# Side-chain replacements in a minibinder against bis(5'-nucleosyl)-tetraphosphatase

The target was the asymmetrical bis(5'-nucleosyl)-tetraphosphatase of a Spirochaetales bacterium.

Target sequence: MLETHSYGAVLYRKAGGHILFLLLKHANGGHWSLAKGHPEGSETEEQTALREILEETGLRVKLKKKFREEITYSPYSGVQKRVVFFLAKTKKKKVWLQEKEILNSAWLELEDALKLISHSDVSEVLQKAADYLSSKRTPAPANP

Starting binder sequence: NNGEIIEEEYYYELEGYKFRLIRVKGKWFIVDEKGKRWLPLNFKMKHIWEHLYDLIAVLRQLQ

Predicted complex (target, then binder):
Amino acid sequence: MLETHSYGAVLYRKAGGHILFLLLKHANGGHWSLAKGHPEGSETEEQTALREILEETGLRVKLKKKFREEITYSPYSGVQKRVVFFLAKTKKKKVWLQEKEILNSAWLELEDALKLISHSDVSEVLQKAADYLSSKRTPAPANP
Amino acid sequence: NNGEIIEEEYYYELEGYKFRLIRVKGKWFIVDEKGKRWLPLNFKMKHIWEHLYDLIAVLRQLQ
Repeated sequence: MLETHSYGAVLYRKAGGHILFLLLKHANGGHWSLAKGHPEGSETEEQTALREILEETGLRVKLKKKFREEITYSPYSGVQKRVVFFLAKTKKKKVWLQEKEILNSAWLELEDALKLISHSDVSEVLQKAADYLSSKRTPAPANP
Repeated sequence: NNGEIIEEEYYYELEGYKFRLIRVKGKWFIVDEKGKRWLPLNFKMKHIWEHLYDLIAVLRQLQ
């Protein structure tokens, strides 16, 4: 059994009372997903996530310690892929995309972000991040 | 080949790697440059580049 690992994060910002999530369009076929990448050397999960976020988007962030979501799937027979996503807030709207790796980016509300993500496991992580962020607010609806 | 029928065959190149995508007995395989057949689980043609990228990540680990 071959095993690969990737680490990244759901990145969000607040704008006008809305939560916007960052999606990246990856060069390797133009799919939209979250920032992530493979560990280098003896990096921890968090070190990998922070380095990949910086490389792919230019953002320096702090990871939320209480949010860690893991997905595991088999992309090929005899291969297991494990991806861990953390959560991080940024106040910065502008990102600097890694040339050759990231084609484009978008800040999107949850509903629109879910429409772009091609993998249901990644969509579930994004939904869980949104749920986590909602649970930190006043329970009453902000706007009906 | 050992009498095997290749039903469909496509060629791809990504990040310096060359691949053959073949269909044999209704199953899709991606064949790397060393001739190893990789069986993608939940294969979808519209995600071919994503499948290839995932395979490249595996191949780089094997180097």

All structures and effects on binding described here were computed by a prediction model, and none was measured in a laboratory.

## The binder's sheet, loop and helix

Round 1 changed isoleucine 30 to threonine, a replacement predicted to boost binding. From the binder's third strand, Ile30 had rested against target Tyr76. Threonine, also branched but bearing a hydroxyl, kept that contact and added a hydrogen bond to the tyrosine. Elsewhere, binder His47 met target His31, and binder Glu50 gained a salt bridge to target Lys36 and a hydrogen bond to Tyr73, so the benefit may not have been purely local. This variant became the parent, the best design so far and the basis for further replacements.

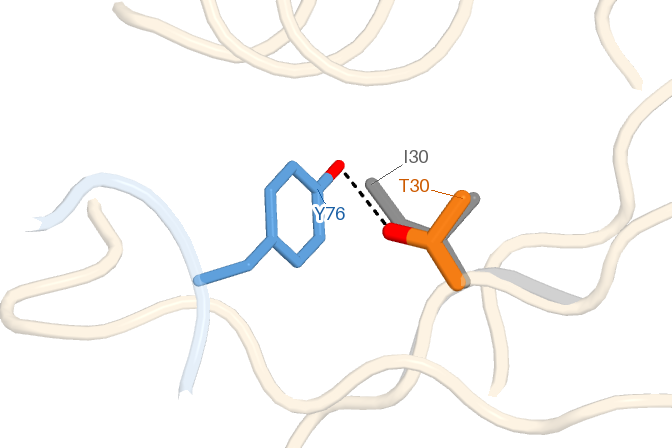
Isoleucine 30 to threonine beside target Tyr76, with the old binder laid onto the new pose, the old side chain in gray, the new one in orange and the target in blue. Only one of the repeated predictions is pictured each time, with dashes for its possible hydrogen bonds; a bond that most other predictions lack is treated as absent in the text.

Round 2 combined leucine 39 to phenylalanine, lysine 46 to histidine and aspartate 54 to serine. Predicted affinity decreased sharply, and the variant could not be placed reliably on the target. In the parent, helix residue Asp54 formed a salt bridge with target Lys81 and a hydrogen bond with His38, and strand residue Leu39 paired its backbone with target Ser77. Lys46, in the binder's loop, only grazed the target. Losing the charge at 54 was a plausible cause, though not an isolated one. The parent was kept.

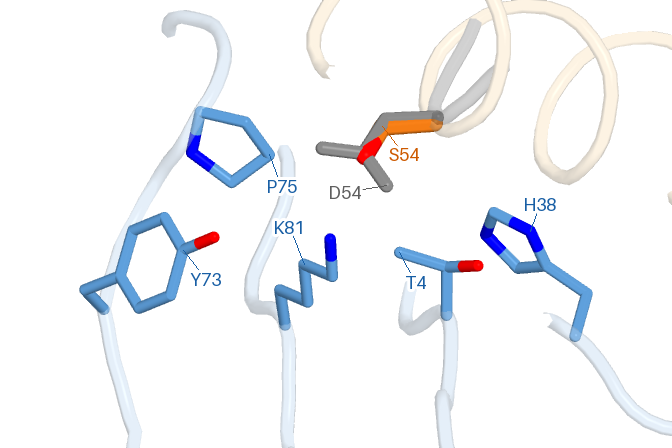
Aspartate 54 to serine, laid onto the parent's pose, near target His38, Pro75 and Lys81.

Round 3 changed lysine 46 to serine, glutamine 61 to arginine and leucine 62 to methionine, leaving computed binding about the same. Ser46 settled against target Gly29 and made a backbone hydrogen bond to His31. At the end of the helix, Arg61 preserved the hydrogen bond to the backbone of target Glu3, while Met62 had less contact with target Leu2 than leucine had. Gain and loss may have cancelled, and the parent stayed.

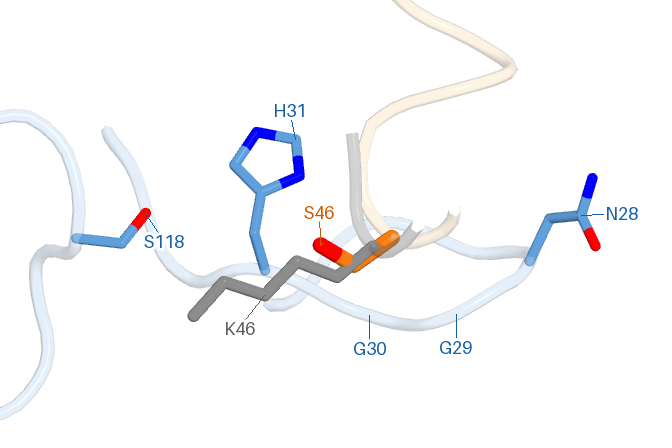
Lysine 46 to serine beside target Asn28 to His31 and Ser118.

## Around target Asn28 and His31

In round 4, tryptophan 49 to tyrosine was predicted to improve binding. Both rings lay against target Asn28 from the start of the binder's helix, and binder Tyr53 lost a hydrogen bond to target Glu101. The smaller ring may have suited this polar loop, but the contacts did not explain the gain. Tyr49 was carried forward.

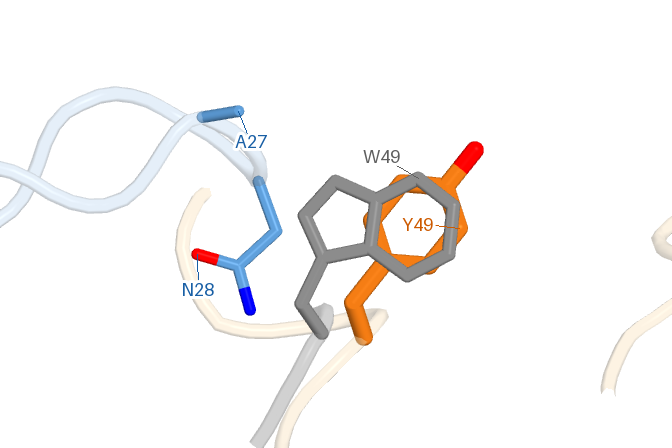
Tryptophan 49 to tyrosine next to target Ala27 and Asn28.

Round 5 replaced histidine 47 with tyrosine, and computed binding went down. His47, in the binder's loop, had touched target His31; the longer tyrosine also reached Ser118 and His119. It made no hydrogen bond there, so its hydroxyl may have been crowded without a partner. Wider contact was not enough, and the parent kept His47.

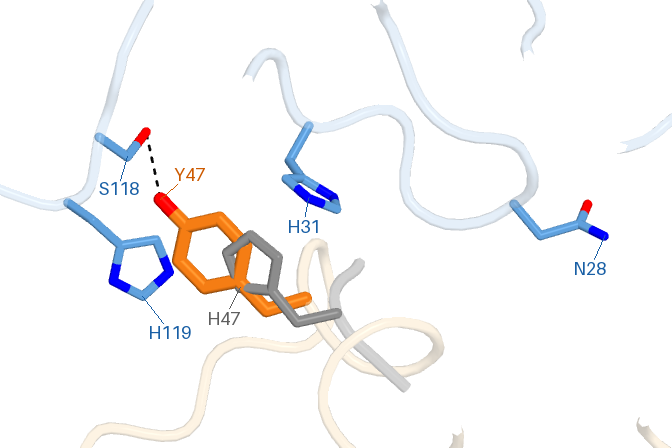
Histidine 47 to tyrosine among target Asn28, His31, Ser118 and His119.

Round 6 brought together leucine 39 to glutamate, histidine 47 to tyrosine and tyrosine 53 to lysine. The set was predicted to impair binding severely, and no dependable complex emerged. It put a charge where binder Leu39 had leaned on target Ser77, repeated the preceding replacement, and removed a helix ring that lay only loosely near target His38 and Glu101. Their shares of the loss could not be separated, and none was retained.

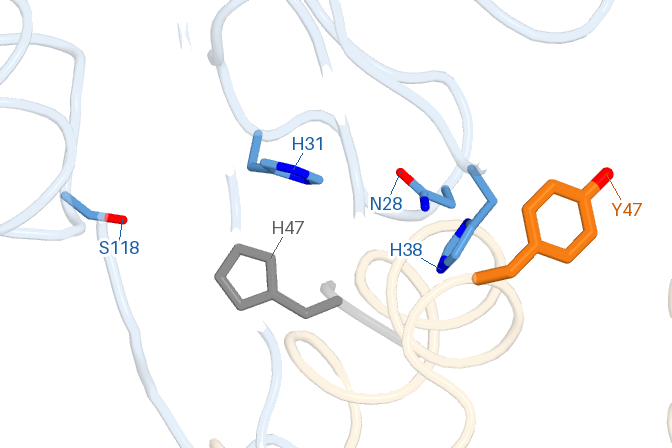
Histidine 47 to tyrosine, laid onto the parent's pose, with target Asn28, His31, His38 and Ser118.

## Target Leu2, Val79 and the Tyr76 loop

With valine 58 to glutamine in round 7, predicted affinity decreased steeply and the binder's position became uncertain. Val58 had projected from the helix onto target Leu2 and Val79, a hydrophobic patch on the target's strands. A longer, polar side chain probably fitted poorly there, since burying an amide without hydrogen-bond partners is costly. The parent was unchanged.

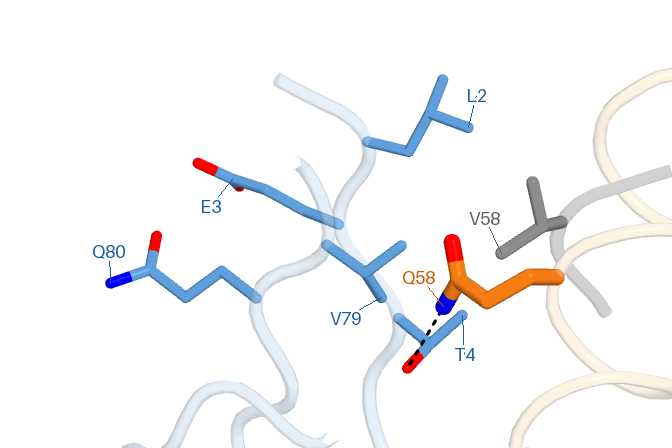
Valine 58 to glutamine near target Leu2, Thr4 and Val79.

Round 8 changed leucine 41 to valine, aspartate 54 to leucine and leucine 62 to phenylalanine. Computed binding went far down, with no trustworthy model of the complex. Binder Leu41 had covered target Ser74, Tyr76 and Ser77 while bonding backbone to backbone with Pro75, and valine offered less reach. Leucine at 54 could not pair with target Lys81, and phenylalanine added bulk where Leu62 had met target Leu2. Any of these could have contributed, and all were dropped.

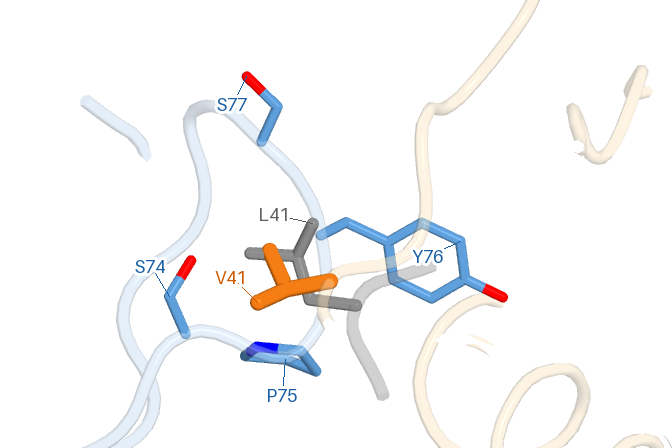
Leucine 41 to valine alongside target Ser74, Pro75, Tyr76 and Ser77.

## The binder's loop and its neighbours

Round 9 combined proline 40 to isoleucine, histidine 47 to tyrosine and histidine 51 to asparagine, and predicted affinity increased. Ile40 kept the proline's contact with target Tyr76. In the helix, Asn51 retained contact and a backbone hydrogen bond with Tyr76 but gave up the histidine's interactions with target Pro75. Tyr47 lay against target His31 and Ser118 and, unlike in round 5, hydrogen-bonded to the backbone of His119. Binder Glu50 also bonded to target His31, and binder Tyr53 regained target Glu101.

Because Tyr47 alone had been unfavorable, the other replacements may have let it sit better, or may have supplied the gain themselves. All three entered the parent.

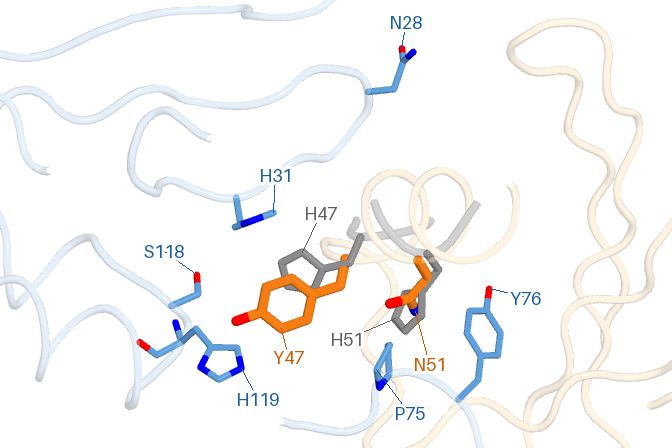
Histidine 47 to tyrosine and histidine 51 to asparagine, with target His31, Pro75, Tyr76, Ser118 and His119.

Leucine 41 to isoleucine, methionine 45 to serine and lysine 46 to glutamate made up round 10, which was predicted to boost binding. Ile41 preserved the leucine's interactions and added side-on contact with target Pro75. Neither residue at 45 engaged the target consistently. Lys46 had by then been touching target His31 and bonding to Ser118; Glu46 instead lay along Gly30 and His31, with a backbone hydrogen bond to the latter. Binder Tyr47 lost its close packing with target Ser118. A better-seated loop was a possible explanation, and the set was carried forward.

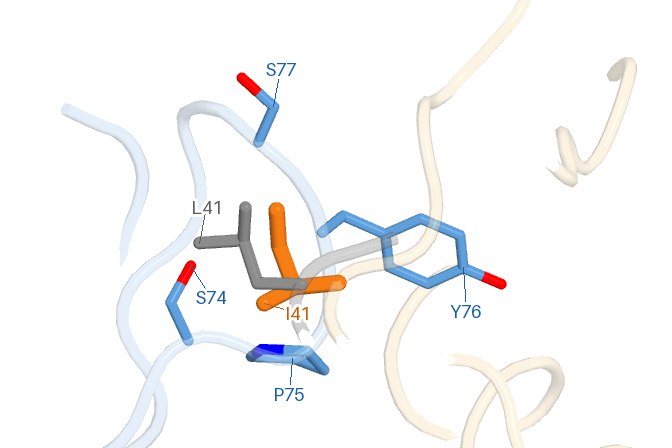
Leucine 41 to isoleucine against target Ser74, Pro75, Tyr76 and Ser77.

Round 11 changed threonine 30 to valine, serine 45 to tyrosine and glutamate 46 to asparagine. These were predicted to diminish binding greatly. Valine matched threonine's shape and still touched target Tyr76, but lacked the hydroxyl to bond with it. Asn46 only brushed the target, losing the backbone bond to His31, and Tyr45 found no stable partner. Binder Leu52 gained a backbone bond to target Tyr76, but binder Ile41 and Asp54 lost target Pro75, and Glu50 lost its bond to Tyr73. The result agreed with a role for the polar contacts at 30 and 46 without isolating either, and the parent stood.

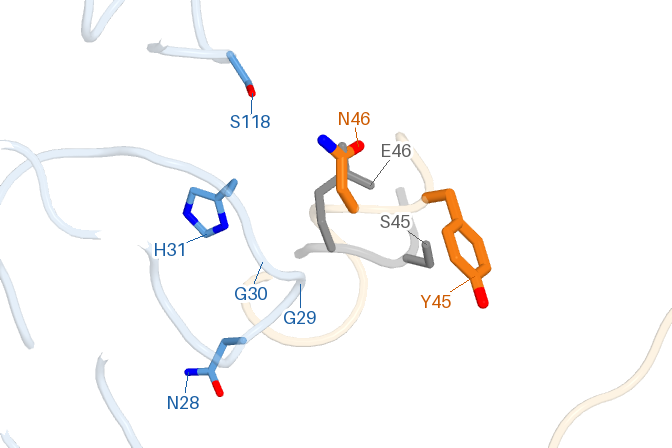
Glutamate 46 to asparagine and serine 45 to tyrosine near target Asn28 to His31 and Ser118.

## Target Pro75, His38 and Glu101

In round 12, isoleucine 41 to leucine, tyrosine 53 to lysine and alanine 57 to valine left predicted affinity essentially unchanged. Leu41 gave up packing against target Pro75 but kept the backbone bond. Lys53 exchanged a hydrogen bond to target Glu101 for a salt bridge, and helix residue Val57 reached target Thr4 as well as His38. The variant was not adopted.

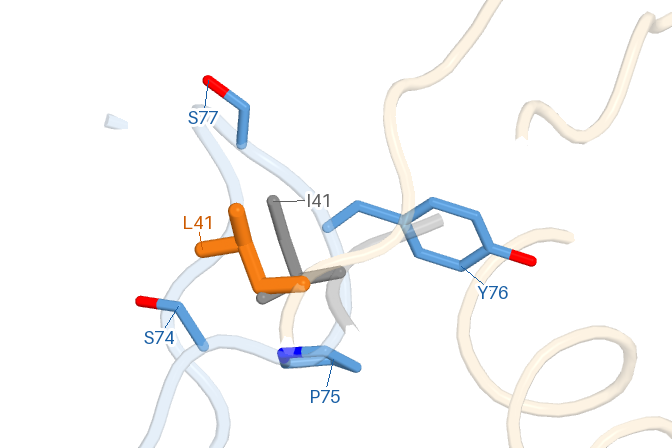
Isoleucine 41 to leucine beside the target loop from Ser74 to Ser77.

Round 13 made isoleucine 41 to leucine alone, and computed binding again held about level. Packing against target Pro75 disappeared, while the backbone bond and the contacts with Ser74, Tyr76 and Ser77 remained. Either isomer evidently suited this loop, which suggested that the gain in round 10 came mainly from position 45 or 46. The parent kept Ile41.

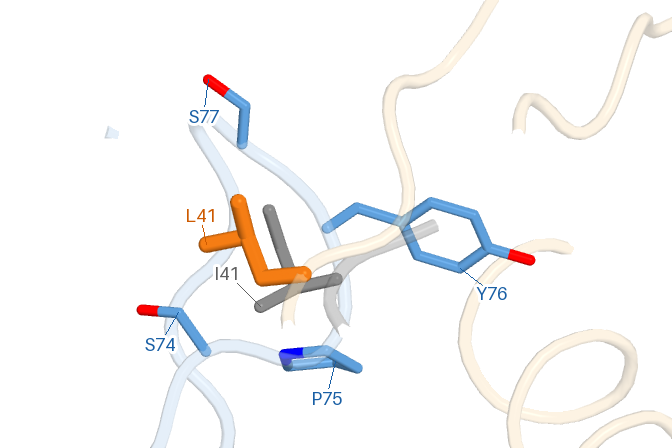
Isoleucine 41 to leucine as a single replacement, with target Ser74, Pro75, Tyr76 and Ser77.

## The binder's first strand and the helix face

Round 14, tyrosine 11 to leucine, was predicted to impair binding heavily and gave no reliable placement. Tyr11, in the binder's first strand, had no persistent contact with the target, so the interface did not explain the loss. The ring may have supported the binder's own fold, and it was retained.

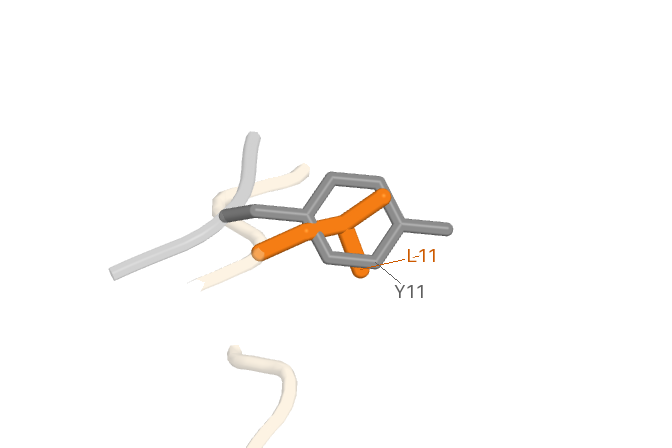
Tyrosine 11 to leucine, laid onto the parent's pose, with no target residue close enough to be drawn.

Round 15 changed serine 45 to histidine, tyrosine 47 to valine and aspartate 54 to glutamine. Predicted affinity decreased markedly, and the model could not settle on a complex. Binder Ser45 had had no lasting target contact, but valine could not reproduce the hydrogen bond from Tyr47 to target Ser118, and neutral glutamine could not form a salt bridge with target Lys81. Every replacement of Asp54 had thus accompanied a large predicted loss, though always with other changes. The parent was kept.

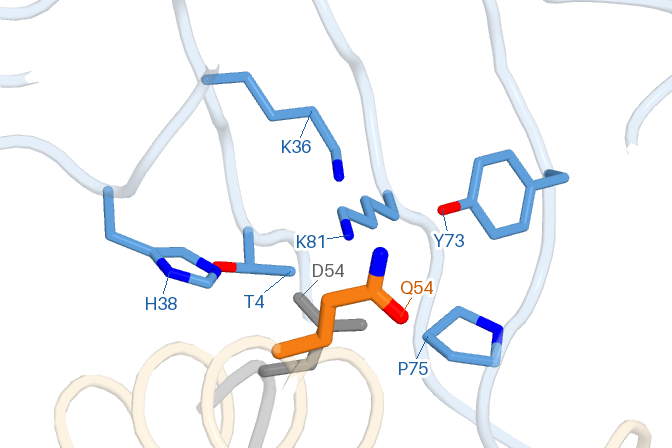
Aspartate 54 to glutamine, laid onto the parent's pose, near target Lys36, His38, Pro75 and Lys81.

In round 16, tyrosine 53 to lysine on its own sent computed binding far down and left the binding mode unresolved. Tyr53 had hydrogen-bonded to target Glu101, and lysine had been tolerated in round 12, where it paired with that glutamate. Since Leu41 alone had been neutral, Val57 may have compensated in that round, or the prediction may simply have been fragile at this position. Tyr53 stayed.

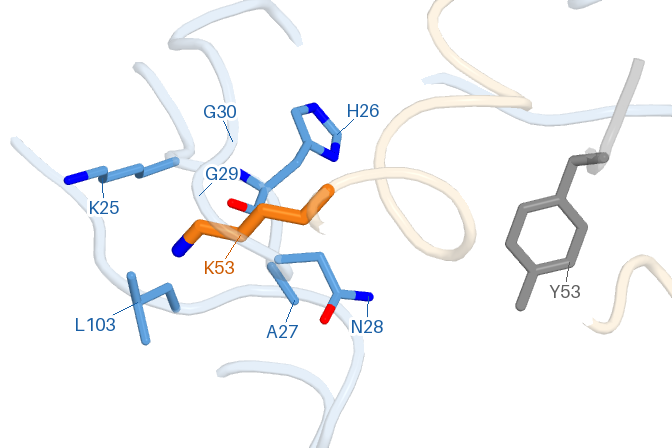
Tyrosine 53 to lysine, laid onto the parent's pose, near target Lys25 to Gly30 and Leu103.

## What the predictions favor at this interface

The best design came from round 10 and carried Thr30, Ile40, Ile41, Ser45, Glu46, Tyr47, Tyr49 and Asn51. Its predicted binding was far stronger than that of the starting binder, and its interface was modelled with confidence.

Final binder sequence: NNGEIIEEEYYYELEGYKFRLIRVKGKWFTVDEKGKRWLIINFKSEYIYENLYDLIAVLRQLQ

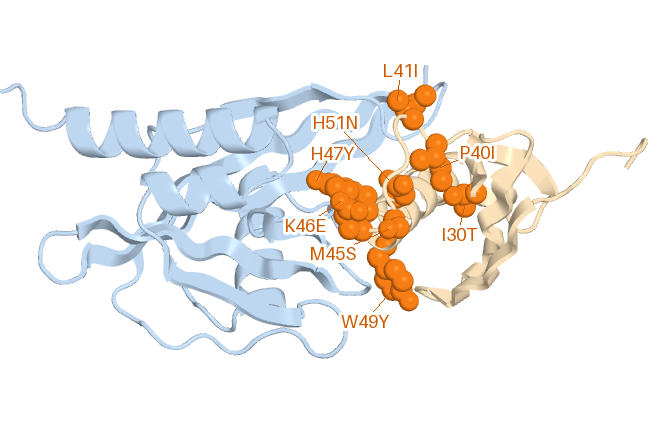
The final complex, with the target in pale blue, the binder in pale orange and the side chains that differ from the start as orange spheres.

The predictions favored a binder that enclosed target Tyr76, using Trp38, Ile40, Ile41, Asn51 and Leu55, with a hydrogen bond from a small polar residue, Thr30. Backbone bonds from binder positions 39 and 41 to target Ser77 and Pro75 secured the same loop, and isoleucine or leucine served at 41. The target's Leu2 and Val79 patch favored hydrophobic partners, supplied by binder Trp38, Val58 and Leu62.

The polar region favored acidic side chains at binder positions 50 and 54, facing target Lys36, Lys81 and the nearby histidines. Around target Asn28, His31 and Ser118, the preferred combination was Tyr49, Glu46 and Tyr47, although Tyr47 was unfavorable when introduced alone.

The predictions argued against glutamine at binder position 58, lysine alone at 53 and leucine at 11, even though that position lay outside the interface. With less certainty, because the changes came in groups, they also argued against removing the charge of Asp54 or the hydroxyl of Thr30, and against replacing Leu39.